The target is a bacterial putative zinc ribbon domain-containing protein, or one domain of it: MPKGPFCQSCGMPLNKPEDFGTDEKGLHINDYCQYCYKDGQFTEPKITKEQMIEKVSPMIAEKMGMSAQEAKKITEDSVPNLKRWSDQCCGHCG

The starting binder is a nanobody: QVQLQESGGGLVQAGGSLRLSCAASGITISTAFAAWYRQTPGKQRERIAIISRFGVTLYVDSVKGRFTISRDDAKNTMYLQMNSLIPEDTAVYYCNLAQVLFDSPREFWGRGTQVTVSS

The site combines helices and loops. Binder F33 lies against the target's helical I60, M64 and I74, while CDR2 covers the stretch from target E70 to L82 and reaches F6. CDR3 spans from target K63 and M64 to the loops bearing M12, P13 and Y35.

Numbering is sequential along each chain and follows no antibody scheme. All structures, and all effects on binding, are computed rather than measured. Each design is made from, and compared with, the parent sequence, meaning the best so far.

## Design 1: L101→Y

With L101→Y in CDR3, the design scores level with the parent sequence. Leucine touches target P13 and makes a backbone hydrogen bond to target K63. Tyrosine keeps P13 but bonds to target D19 instead, while binder R106 comes near the like-charged target K16. Gains and losses may cancel, and the mutation is not kept.

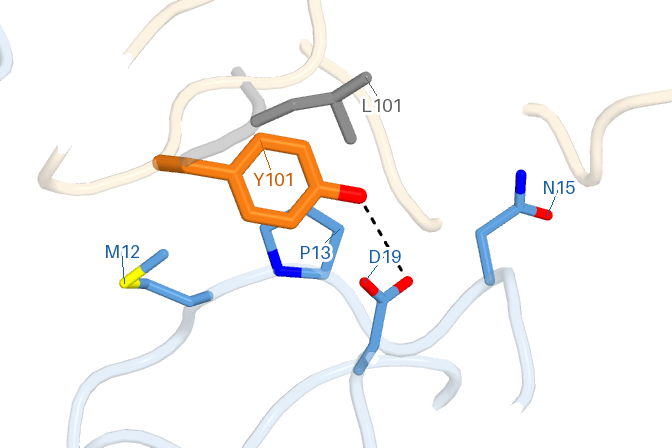
L101→Y, with the old side chain gray, the new one orange, and target M12, P13, N15 and D19 blue. In every panel, a dashed line is a polar contact in that particular model; some don't hold up in repeat predictions, and the text doesn't count them.

## Design 2: Q99→P

Q99→P in CDR3 is predicted to weaken binding greatly and is dropped. Glutamine hydrogen-bonds to target N15, whereas the variant cannot be placed reliably. Proline lacks the side-chain amide and restricts the backbone, and either could be responsible.

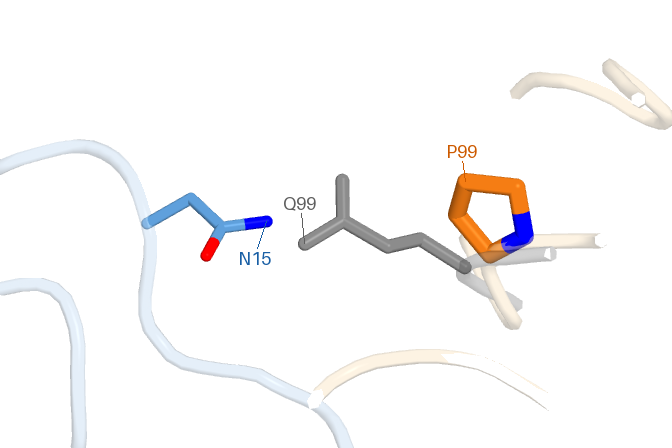
Q99→P beside target N15.

## Design 3: V100→G + L101→V + F102→W

The CDR3 combination V100→G + L101→V + F102→W scores far below the parent sequence, which stands. The original residues cover target M12, P13, C33, Y35, K63 and M64. No dependable complex emerges for the variant. Glycine removes a nonpolar side chain and tryptophan needs more room, but their effects cannot be separated.

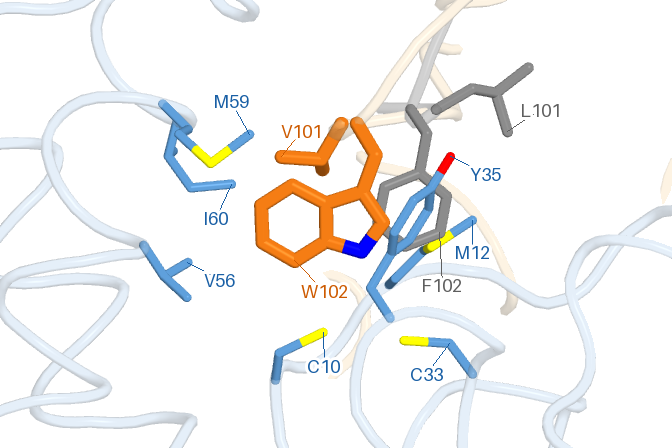
F102→W and L101→V near target C10, M12, C33, Y35 and M59.

## Design 4: F33→H + F54→Y + F102→Y

With F33→H + F54→Y + F102→Y, one mutation in each CDR, the modelled interaction gets much weaker. Binder F33 meets target I60, M64 and I74; F54 meets target F6, S78 and L82; and F102 meets target M12, C33 and Y35. Each replacement adds polarity against a largely nonpolar surface, a plausible cost, although the variant's placement is uncertain. None is kept.

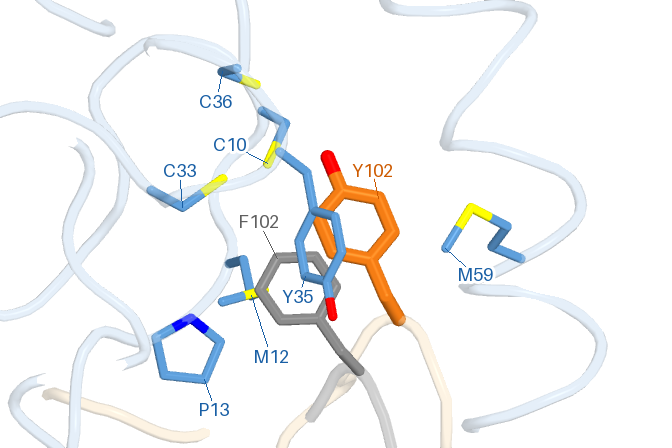
F102→Y among target C10, M12, C33, Y35 and M59.

## Design 5: S52→Y + R53→I + T57→S

In CDR2, S52→Y + R53→I + T57→S is predicted to weaken binding sharply and is set aside. Binder S52 only grazes target I74 and S78, as T57 does target K73. Binder R53 rests on target F6 and hydrogen-bonds to the G11 backbone. Without a trustworthy model of the variant, the contacts do not identify the cause.

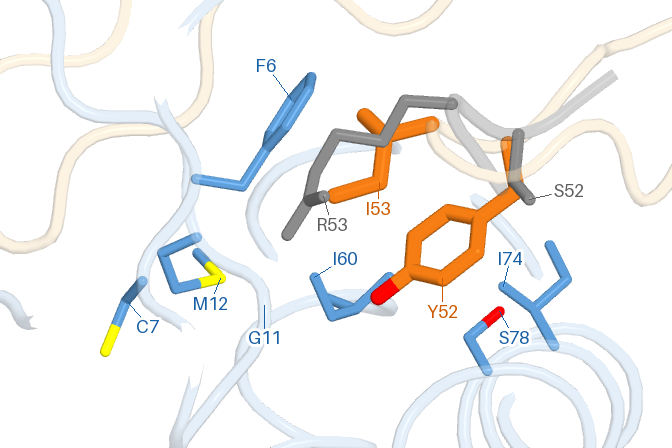
R53→I and S52→Y near target F6, G11, I74 and S78.

## Design 6: T31→F

T31→F in CDR1 leaves predicted binding about the same. Threonine skims target P13, while phenylalanine lies on target P5 and F6. Binder F54 loses its own contact with F6, so one ring may simply substitute for another. The parent sequence stands.

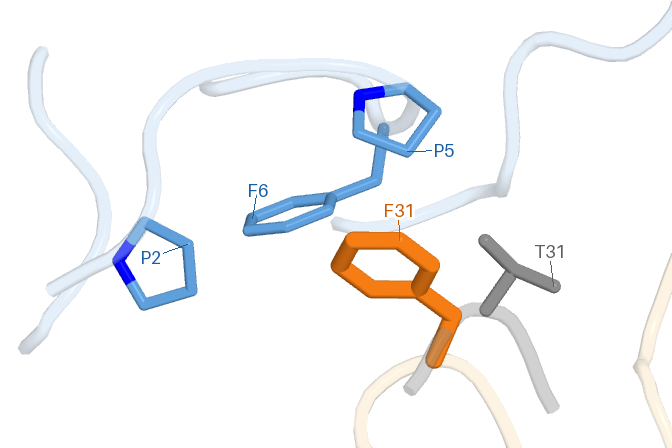
T31→F beside target P2, P5 and F6.

## Design 7: S52→Y + R53→I + L101→Y

With S52→Y + R53→I + L101→Y, the modelled interaction gets much stronger, and this becomes the parent sequence. In CDR2, Y52 settles against target I74 and S78, which serine hardly reaches, and takes over R53's hydrogen bond to the target G11 backbone. Binder I53 touches target F6 and S78. In CDR3, Y101 covers target M12 and P13, although that loop's backbone bonds to target K63 are lost.

Fuller packing by CDR2 is a likely contributor. Yet the same pair occurs in design 5, and L101→Y alone is neutral, so the gain appears to depend on the combination, on retaining T57, or on both.

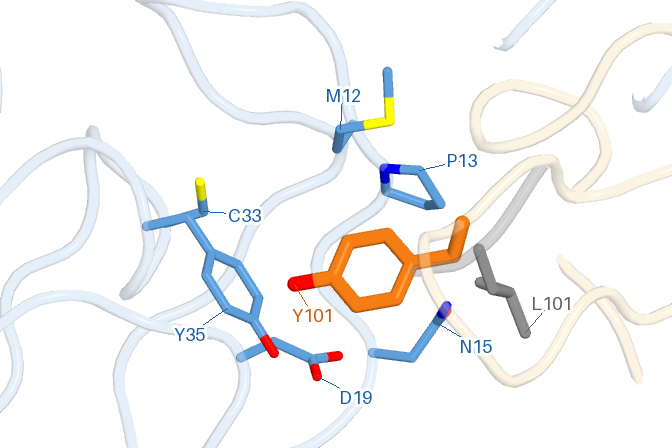
L101→Y near target M12, P13, N15, D19 and Y35.

## Design 8: F33→N + V100→Y + Y101→D

F33→N + V100→Y + Y101→D, in CDR1 and CDR3, scores far below the new parent sequence and is discarded. The mutations remove the rings lying on target I60, M64 and I74 and on target M12 and P13, and add bulk beside target K63 and M64. Lost packing and crowding are both possible, but the variant has no reliable binding geometry to inspect.

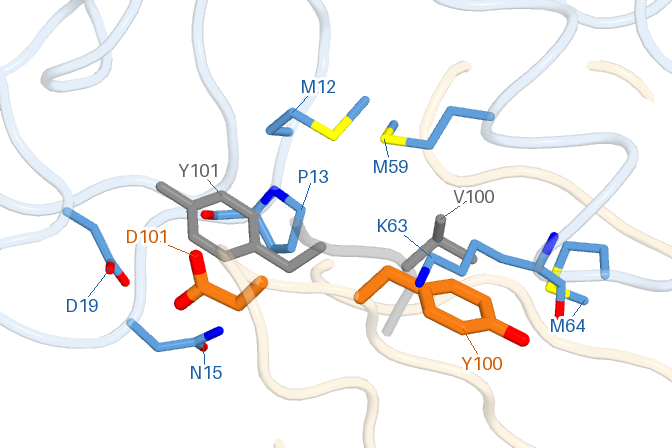
V100→Y and Y101→D laid onto the parent sequence's pose, near target M12, P13, K63 and M64.

## Design 9: A98→E

A98→E in CDR3 is predicted to weaken binding severely, so alanine stays. Its methyl group touches target M64. The variant finds no convincing fit, probably because a longer, charged side chain is hard to accommodate against methionine.

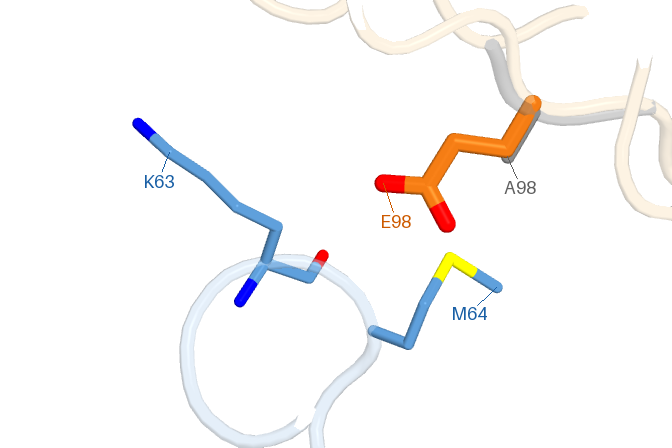
A98→E laid onto the parent sequence's pose, beside target K63 and M64.

## Design 10: Y52→S + G55→N + Y101→S

After Y52→S + G55→N + Y101→S, the modelled interaction gets weaker, and the parent sequence is retained. In CDR2, serine 52 gives up the bond to target G11 and most contact with I74 and S78, while position 55 has no lasting contact either way. In CDR3, serine 101 trades target M12 and P13 for a backbone bond to K63. The tyrosines' packing seems useful, though neither is tested alone here.

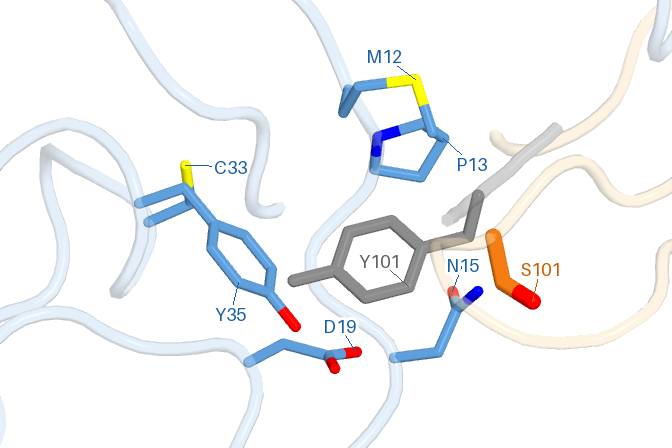
Y101→S near target M12, P13, N15 and D19.

## Design 11: F54→L

F54→L in CDR2 scores on a par with the parent sequence and is not adopted. Leucine keeps target F6, S78 and N81 but loses L82, which binder I53 picks up. An aliphatic side chain apparently serves about as well as the ring.

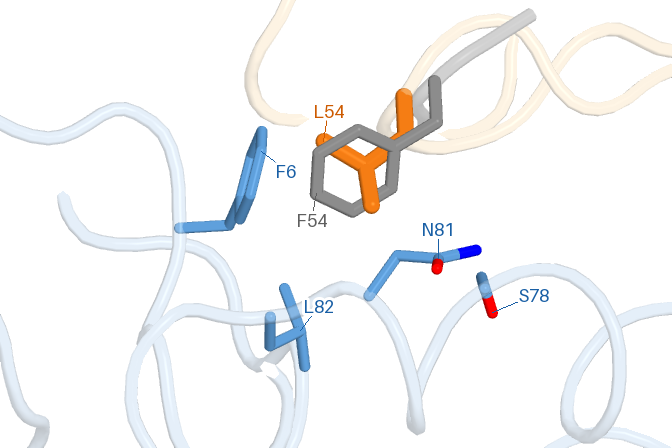
F54→L against target F6, S78, N81 and L82.

## Design 12: V56→P

V56→P in CDR2 makes the modelled interaction far weaker and is rejected. Valine sits on the target helix at I74, D77 and S78, whereas the variant's position is unresolved. Proline may distort the loop as well as disturb this packing.

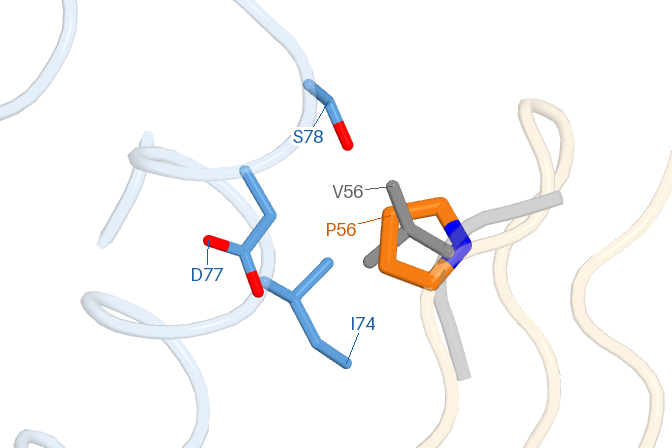
V56→P beside target I74, D77 and S78.

## Design 13: T28→D + I29→F + F54→L

T28→D + I29→F + F54→L is predicted to leave binding essentially unchanged and is not carried forward. CDR1 positions 28 and 29 make no persistent contact before or after, and L54 again meets target F6, S78 and N81. Comparison with design 11 suggests that the CDR1 pair adds little.

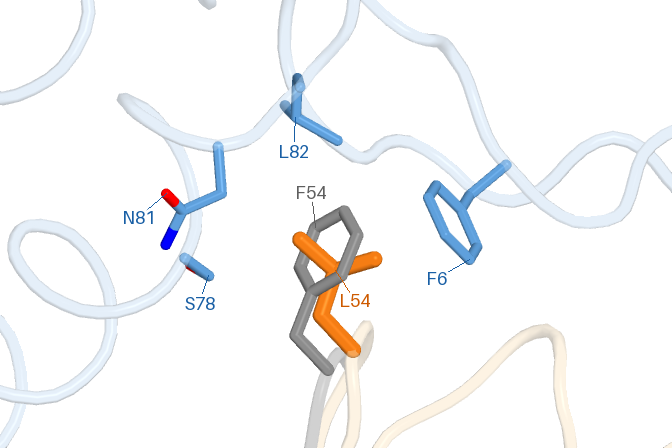
F54→L with target F6, S78, N81 and L82.

## Design 14: P105→V

P105→V in CDR3 is predicted to strengthen binding and enters the parent sequence. Proline has no stable contact, whereas valine leans on target K63, presumably along the lysine's hydrocarbon stem. Binder V100 gains target M59, and F102 exchanges target M12 for K55. Releasing proline's constraint may help the loop settle against the helix.

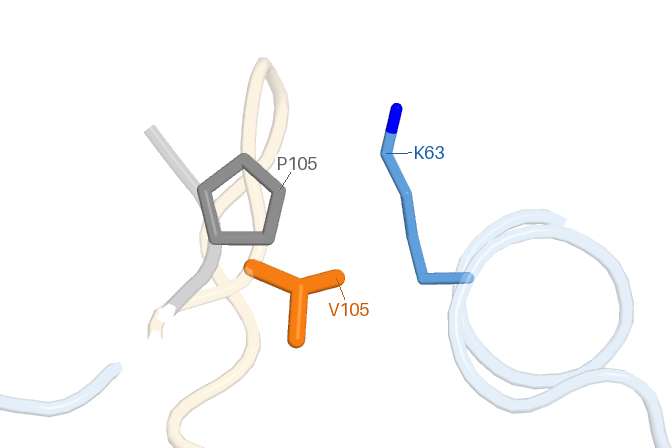
P105→V beside target K63.

## Design 15: V100→L

V100→L in CDR3 scores below the parent sequence, so valine remains. Leucine keeps target K63 and M64 but leaves M59 for M12 and P13. Binder Y101 shifts from those loop residues to target N15 and K16, and F102 loses target K55. The longer side chain seems to displace its neighbours.

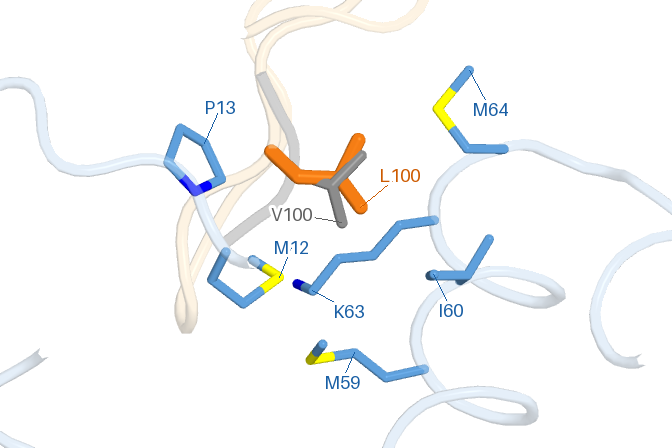
V100→L among target M12, P13, M59, K63 and M64.

## Design 16: V105→K

With V105→K in CDR3, the modelled interaction holds steady, and the parent sequence stands. Lysine preserves the packing against target K63 and adds a hydrogen bond to its backbone. Since such different residues score alike, the benefit here may come from touching K63 or simply from replacing proline.

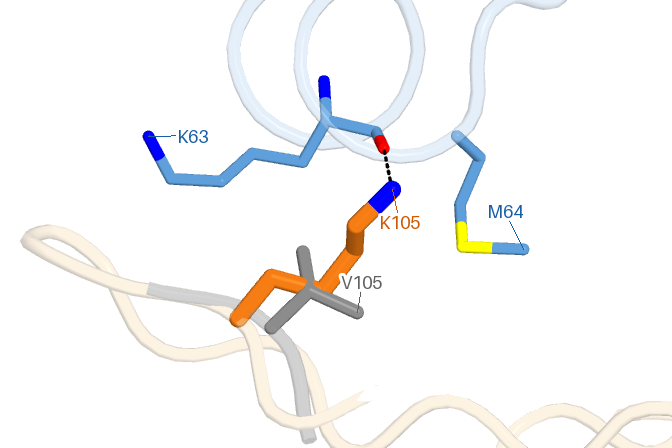
V105→K beside target K63 and M64.

## What the target asks of a binder

The best design carries S52→Y + R53→I + L101→Y + P105→V and scores far above the starting binder, with a confidently predicted interface.

Its sequence is: QVQLQESGGGLVQAGGSLRLSCAASGITISTAFAAWYRQTPGKQRERIAIIYIFGVTLYVDSVKGRFTISRDDAKNTMYLQMNSLIPEDTAVYYCNLAQVYFDSVREFWGRGTQVTVSS

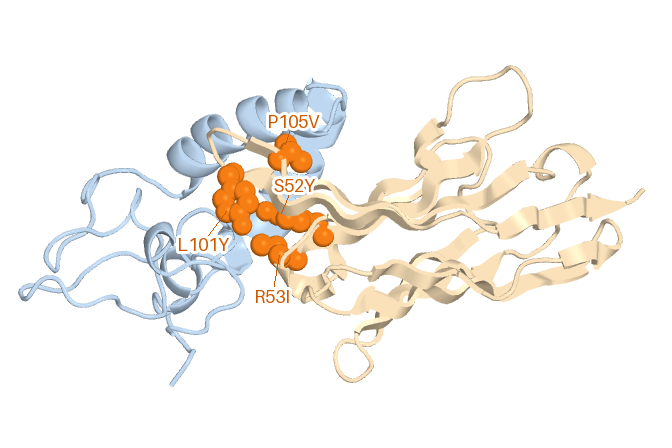
The final complex, with the target pale blue, the binder pale orange and the mutated side chains as orange spheres.

The predictions favor broad, mostly nonpolar coverage. Binder F33 lies over target I60, M64 and I74. In CDR2, aromatic Y52 with aliphatic I53, V56 and L58 covers target F6 and the helix around I74 and S78, with T57 retained. Position 54 accepts phenylalanine or leucine.

In CDR3, they favor small A98 and compact V100 against target M64, glutamine at 99, Y101 over target M12 and P13, and F102 between target Y35 and M59. Position 105 accepts valine or lysine beside target K63.

They disfavor proline at binder positions 56, 99 and 105, glutamate at 98 and extra bulk at 100. More polar replacements for the interface phenylalanines also look risky, although that evidence comes only from combined mutations.